Biochemist: The target is a STAS domain-containing protein from Myxococcota: MHFSQVPSAFESSLDHDVDVDPGREAILRVALRGFIDAGMLRERLEGLAVRIDRRRPDAVLVDLRHVAGYGPGTPTLARDGLALARRAGVRRVALLVSSSVVRIAAQLLARNLDLELRCFPSEPAARRWLAVVDTSN

The starting design is a 73-residue minibinder: SGIEKKLRKLKKRLEEEAYKTMEELNKEEDPEEAKRLARKIVELLMEIEGIDAYLAGEPPDFAMPYELMEIVN

Backbone model:
Amino acid sequence: MHFSQVPSAFESSLDHDVDVDPGREAILRVALRGFIDAGMLRERLEGLAVRIDRRRPDAVLVDLRHVAGYGPGTPTLARDGLALARRAGVRRVALLVSSSVVRIAAQLLARNLDLELRCFPSEPAARRWLAVVDTSN
Amino acid sequence: SGIEKKLRKLKKRLEEEAYKTMEELNKEEDPEEAKRLARKIVELLMEIEGIDAYLAGEPPDFAMPYELMEIVN
Repeated sequence: MHFSQVPSAFESSLDHDVDVDPGREAILRVALRGFIDAGMLRERLEGLAVRIDRRRPDAVLVDLRHVAGYGPGTPTLARDGLALARRAGVRRVALLVSSSVVRIAAQLLARNLDLELRCFPSEPAARRWLAVVDTSN
Repeated sequence: SGIEKKLRKLKKRLEEEAYKTMEELNKEEDPEEAKRLARKIVELLMEIEGIDAYLAGEPPDFAMPYELMEIVN
């Protein structure tokens, strides 16, 4: 939680176009920025649920590199979102993060959800992992 | 500074311990040991966040690690 000093002028946006190229048809890309409060995250997850159900992506790529902080209740919502994605067939989630706390927190949130979650500092590394099918699961 | 260098080194060790403890938790079948491991992870995250806040010159914010404990217990 990093909102104690951050002005309320943060900007939040969601970029969740499905990234389609030859050989990888179902990666949903989501980008968040600014301060992420629970109300905004809930609305974004509701919209993502519709897109996930319609497009049935195999993987989700979440860019958190420009997030300034997380409001109360967002870890619970994030776990709910991961569980929803898994029920809809998502098998891999790649996070673009730089914060060690967020990386470790994400591993806790994914515990026992039967999906692979990994954190990367760069988008190319994440996309390479999402493209590889030589590992179990 | 020398203090900052020592704190970054400590942070790296705490991160390694947190990941190691997470691997142990993922394999643990005993509910009481799992609770102990999860609590240890949260404590490590609090220490890491404290180091990051000190290096940034800001007070630490522990809300997210405490919420994580509720989720994983």

Where do they meet?

Structural biologist: The binder's three helices face a largely helical site. One side holds the target's Tyr70, Pro72 to Thr76, and Arg79. The other runs from Ser100 to Arg111, including the hydrophobic Val101, Ile104, Ala105, Leu108 and Leu109. All structures and outcomes here are computed, and none is measured.

Biochemist: Each step modifies the running best and is compared with it. Which way does predicted affinity move with E49Q and L68F?

Structural biologist: Sharply downward. Binder Glu49, in helix 2, only grazes target Val101, while Leu68, in helix 3, nestles against target Ala105, Leu108 and Leu109. The variant cannot be placed reliably. The ring may fit poorly there, though either replacement could contribute.

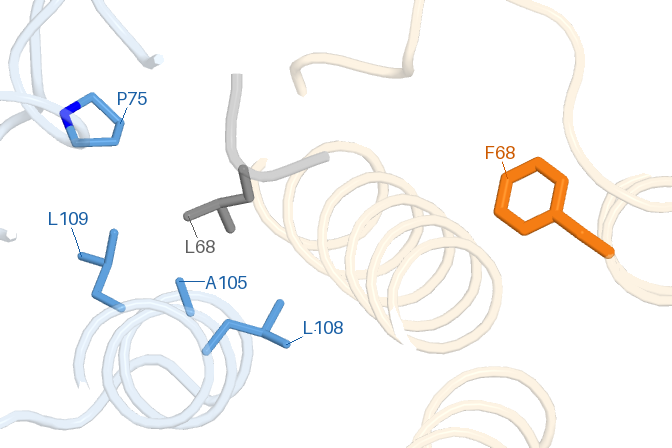
L68F overlaid on the earlier pose near target Ala105, Leu108 and Leu109, with the old side chain gray, the new orange and target residues blue. The close-ups each come from a single predicted structure, whose polar contacts are dashed; some don't hold up in repeat predictions, and the text doesn't count them.

Biochemist: If the binder carries A63G, is it predicted to bind more strongly?

Structural biologist: No, far more weakly, with no dependable pose. Binder Ala63 has no lasting target contact, so contacts don't explain this. Glycine's flexibility may unsettle helix 3.

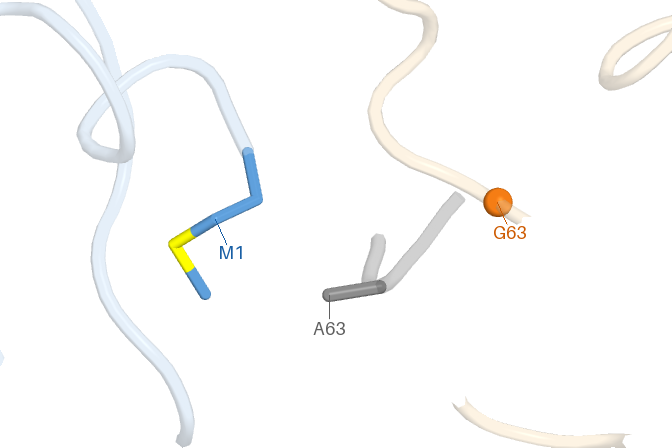
A63G overlaid on the earlier pose, with target Met1.

Biochemist: Your verdict on E49A with D52R: help, hindrance or neither?

Structural biologist: Neither, in the prediction. Both helix 2 acids brush target Val101, and their replacements make no persistent contact. Binder Ala18 also leaves target Ile104, and Leu25 loses its backbone hydrogen bond to target Arg111, apparently at little cost. We keep the starting design.

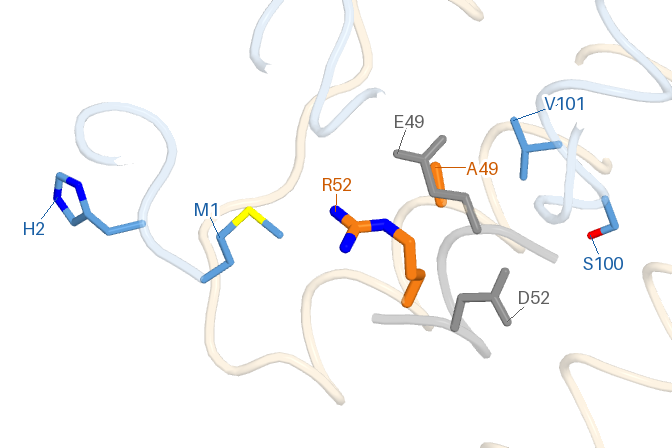
E49A and D52R, with target Ser100 and Val101.

Biochemist: Where does modelled affinity go with P59L and E67I?

Structural biologist: Far down, leaving the pose uncertain. Binder Pro59 is in a loop, without stable target contact. Glu67, in helix 3, lies against target Pro72 and Pro75 and hydrogen-bonds to the Gly73 backbone. Isoleucine's side chain cannot make that bond, but losing proline could also loosen the loop.

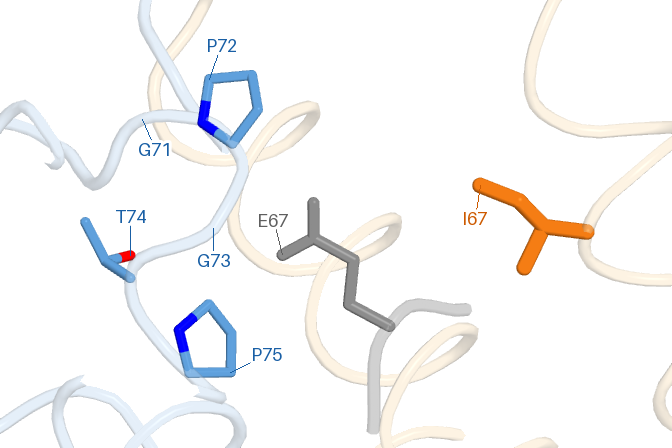
E67I overlaid on the earlier pose, with target Pro72, Gly73 and Pro75.

Biochemist: Would M64F strengthen predicted binding?

Structural biologist: Yes, greatly. In helix 3, binder Met64 touches only target Pro75, whereas phenylalanine also reaches Tyr70 and Ala105. Binder Leu45 gains contact with target Ala105 too. I infer that the ring fills this hydrophobic recess more fully. This becomes the running best.

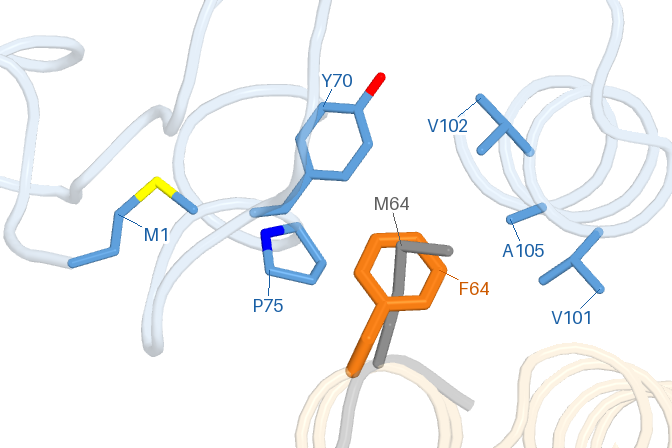
M64F, with target Tyr70, Pro75 and Ala105.

Biochemist: Do L25K and E67Q help or hinder?

Structural biologist: They are a large predicted hindrance, and no clear pose emerges. Binder Leu25, in helix 1, rests against target Arg111, so lysine would bring like charges together. Glutamine removes the charge of binder Glu67 beside the target's Gly73 backbone. Their effects cannot be separated.

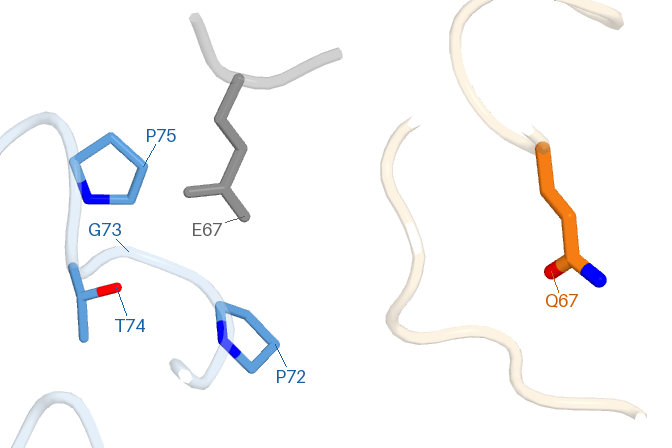
E67Q overlaid on the earlier pose, with target Pro72, Gly73 and Pro75.

Biochemist: Which direction does computed affinity take with L25F and I41W?

Structural biologist: Steeply downward. Binder Leu25 meets target Arg111, and Ile41, in helix 2, meets target Leu108. With aromatics at both, the placement becomes unreliable. Their bulk may crowd this end of the interface or the binder's own core.

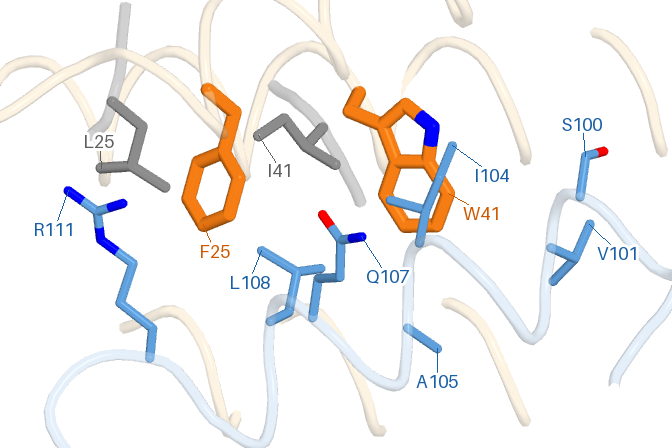
L25F and I41W, with target Leu108 and Arg111.

Biochemist: With I41S and L68A, is tighter binding expected?

Structural biologist: No, much weaker binding, without a trustworthy pose. Both original binder residues touch target Leu108, and Leu68 also covers Ala105 and Leu109. Shrinking both probably strips away the nonpolar surface this patch needs from a partner.

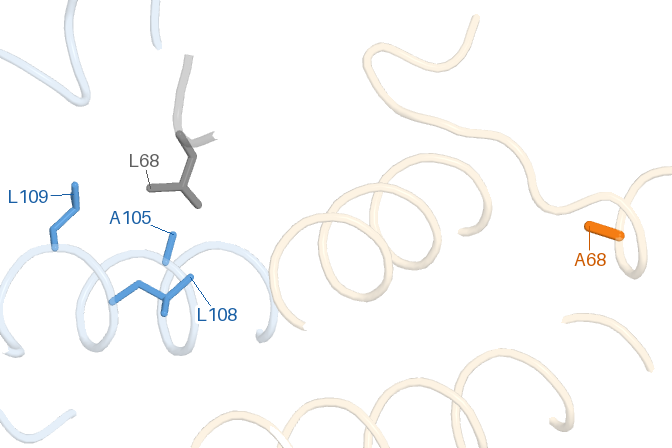
L68A overlaid on the earlier pose, with target Ala105, Leu108 and Leu109.

Biochemist: What is the verdict on L45S with F64L?

Structural biologist: A major hindrance, as modelled. Binder Leu45, in helix 2, sits against target Ile104 and Ala105, but serine only skims Val101 and Ala105. Leucine at 64 keeps none of phenylalanine's contacts. The binder shifts, separating its Ile48, Glu67 and Ile71 from target Val101, Pro72 and Thr76, respectively. A small polar residue may suit this hydrophobic surface badly, but the pair doesn't isolate that.

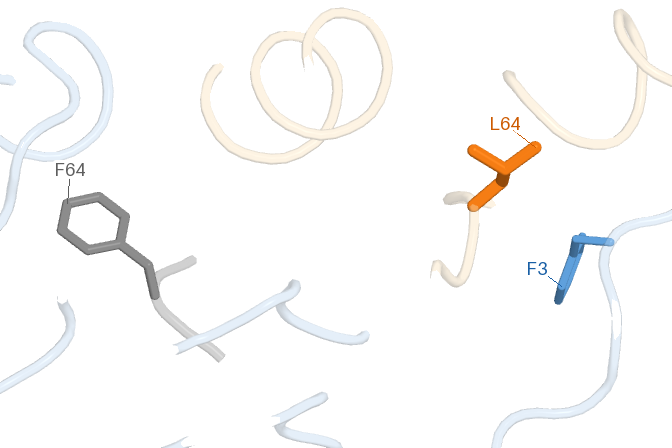
F64L with the old binder overlaid on the new pose, beside target Phe3.

Biochemist: How does predicted affinity respond to Y19E and P65L?

Structural biologist: It rises. In helix 1, binder Glu19 keeps tyrosine's contact with target Ile104 and adds a salt bridge to Arg103. In helix 3, Leu65 reaches target Val101, where proline had no regular contact. Charge pairing, added packing or a more regular helix could each contribute. Both replacements join the running best.

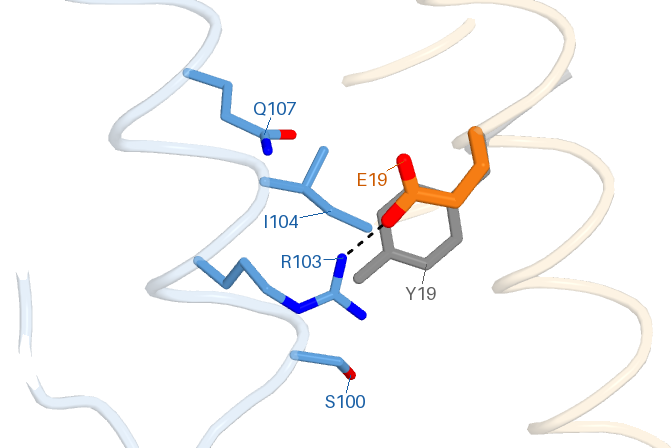
Y19E, with target Arg103 and Ile104.

Biochemist: Would E19I and L25A make modelled binding stronger?

Structural biologist: No, it stays about the same. Binder Ile19 gives up the salt bridge and the Ile104 contact, merely grazing target Arg103, while Ala25 hardly reaches target Arg111. Those interactions seem dispensable, which hints that P65L matters in the previous gain. The running best stands.

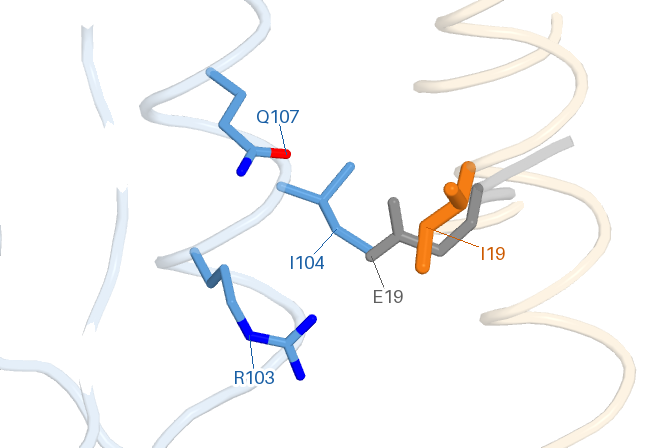
E19I, with target Arg103 and Ile104.

Biochemist: And F64L alone: help, hindrance or neither?

Structural biologist: Neither, by the prediction. Binder Leu64 holds target Tyr70 and Pro75 but lets go of Ala105, and Leu65 loses target Val101. So an aromatic ring isn't essential here. That casts suspicion on L45S in the earlier pair, although the background has since changed. Phe64 stays.

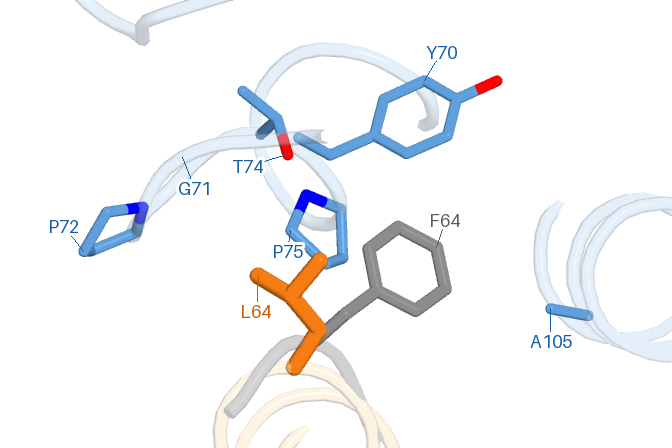
F64L, with target Tyr70, Pro75 and Ala105.

Biochemist: Which way do N26F and L68P send computed affinity?

Structural biologist: Far downward, with no convincing pose. Binder Asn26, in helix 1, only brushes target Arg111. Proline at 68 is the likelier cause, since it can kink helix 3 and removes the leucine covering target Ala105, Leu108 and Leu109.

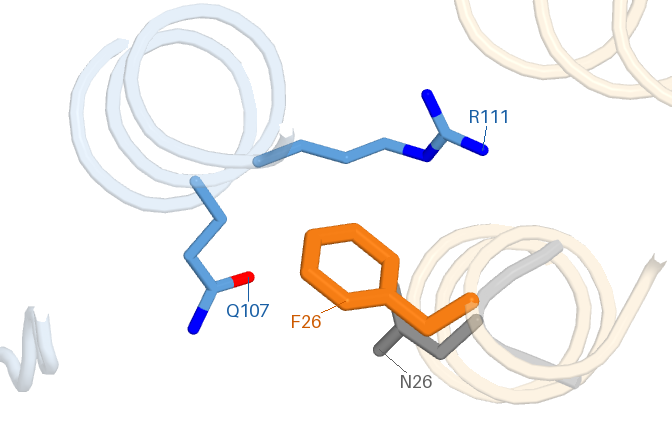
N26F overlaid on the earlier pose, with target Gln107 and Arg111.

Biochemist: If the binder carries E49H and I71M, is stronger binding predicted?

Structural biologist: Yes, it gets stronger. Binder His49 grazes target Val101 just as glutamate does. In helix 3, Met71 keeps isoleucine's contacts with target Pro75, Thr76 and Leu109 and adds Arg79, which isoleucine touches in the starting design but not in the running best. The longer, flexible chain may fit better, though neither replacement is tested alone. Both are carried forward.

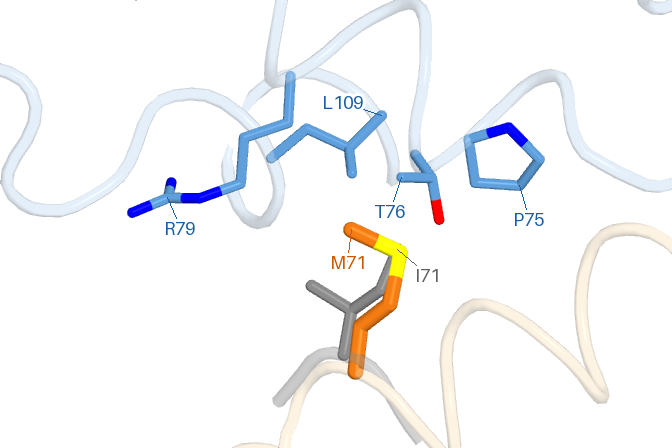
I71M, with target Pro75, Thr76, Arg79 and Leu109.

Biochemist: How do you judge E15Q with I48L?

Structural biologist: Predicted binding is about unchanged, so neither is kept. In helix 1, binder Gln15 preserves glutamate's packing and hydrogen bond with target Ser100, so that bond apparently needs no charge. In helix 2, Ile48 leans on target Val101, while leucine only skims it and Ser100.

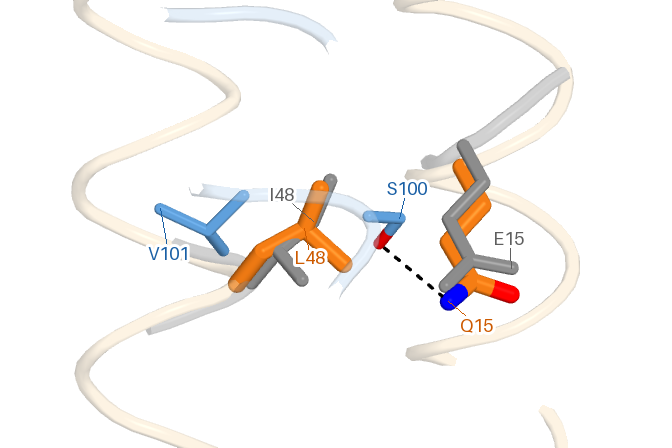
E15Q and I48L, with target Ser100 and Val101.

Biochemist: Where does expected affinity move with L45I and E67Y?

Structural biologist: Downward. Binder Ile45 retains target Ile104 and Ala105 but loses Val101. Binder Glu67 by now hydrogen-bonds to both target Thr76 and the Gly73 backbone, whereas tyrosine simply lies against Pro72 and Pro75. Either the altered packing or the missing bonds could be responsible.

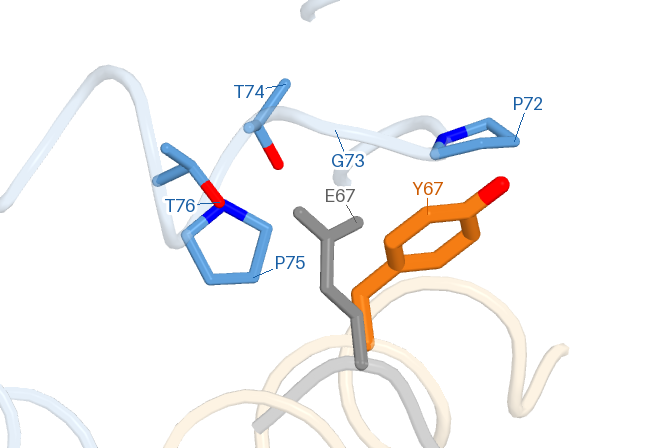
E67Y, with target Pro72, Gly73, Pro75 and Thr76.

Biochemist: Would D52I with L68F tighten predicted binding?

Structural biologist: No, it weakens instead. Binder position 52 stays marginal to target Val101. Phe68 keeps target Ala105 and Leu109 but trades Leu108 for Pro75, and binder Leu65 loses target Val101. Both pairs containing L68F fare worse, suggesting that leucine's shape fits better.

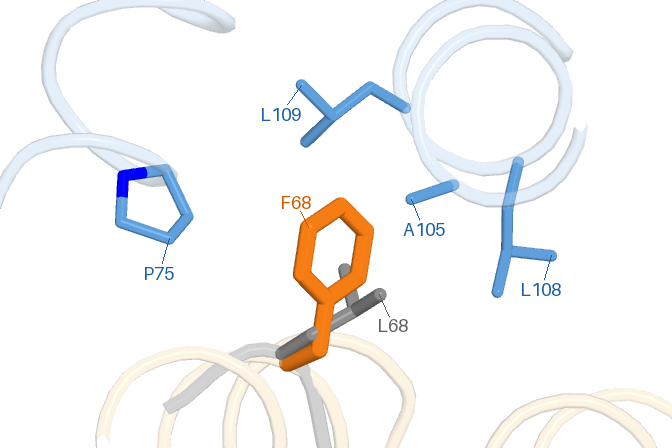
L68F, with target Pro75, Ala105, Leu108 and Leu109.

Biochemist: Are F64W and E67R a help or a hindrance?

Structural biologist: Neither, as computed, and they aren't retained. Binder Trp64 adds target Val101 to phenylalanine's contacts. Arg67 lies along target Pro72 and Pro75 without glutamate's hydrogen bonds, and binder Ala63 gains target Pro72. Either the new packing compensates, or those bonds matter only modestly.

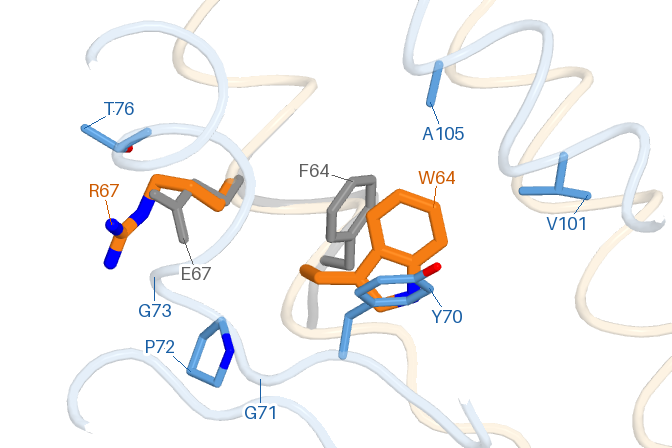
F64W and E67R, with target Tyr70, Pro72, Gly73 and Val101.

Biochemist: Which direction does modelled affinity go with E15L and F64W?

Structural biologist: Nowhere much. Binder Leu15 still touches target Ser100 but cannot hydrogen-bond to it, and Trp64 again adds target Val101. A gain might mask a loss, but extra contact brings no evident net benefit. The running best is unchanged.

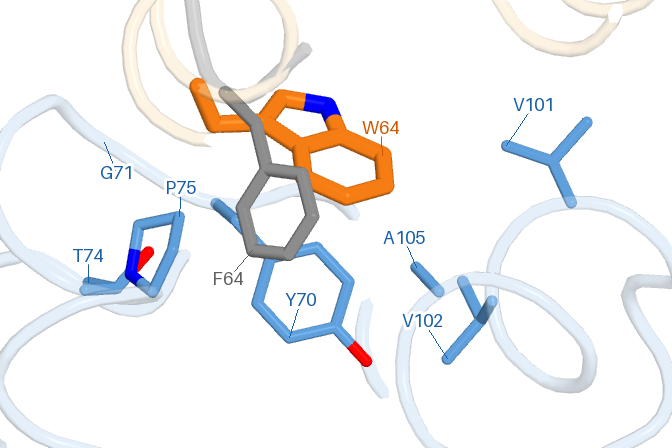
F64W, with target Tyr70, Pro75, Val101 and Ala105.

Biochemist: Which design is best overall?

Structural biologist: The one carrying Y19E, E49H, M64F, P65L and I71M. It has a confidently modelled interface and is predicted to bind far better than the start: SGIEKKLRKLKKRLEEEAEKTMEELNKEEDPEEAKRLARKIVELLMEIHGIDAYLAGEPPDFAFLYELMEMVN

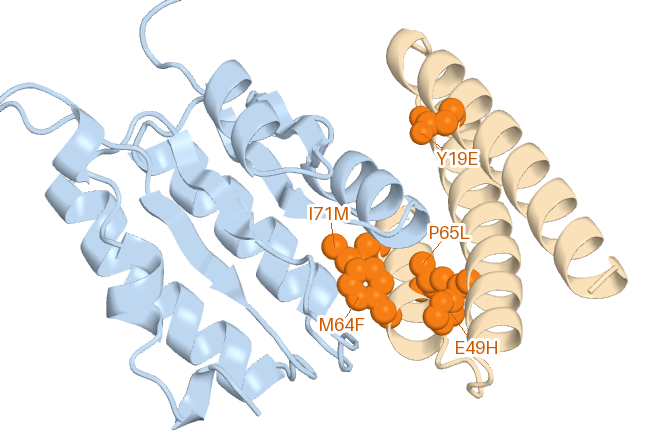
The final complex, with the target pale blue, the binder pale orange and side chains that differ from the start as orange spheres.

Biochemist: So what does this target want from a binder?

Structural biologist: The predictions favor hydrophobic coverage of its Pro75 and its Val101 to Leu109 face. The clearest gain comes from phenylalanine at binder position 64, reaching target Tyr70, with leucine or tryptophan comparable in later designs. Leu68, Leu45 and Ile41 supply aliphatic packing, supported by Met22 against target Gln107 and Leu108. Leu65 against target Val101 and Met71 beside target Pro75 and Arg79 are also favored, though each arrives with another replacement.

Around that core, binder Glu67 suits the target's Gly73 backbone and Thr76, although arginine is tolerated alongside Trp64. The polar contacts from binder positions 15 and 19 look negotiable, and 49 and 52 are peripheral.

The predictions disfavor glycine at binder position 63. With less certainty, because the replacements come in pairs, they also argue against lysine or phenylalanine at 25, serine at 41 or 45, tryptophan at 41, and alanine, proline or phenylalanine at 68.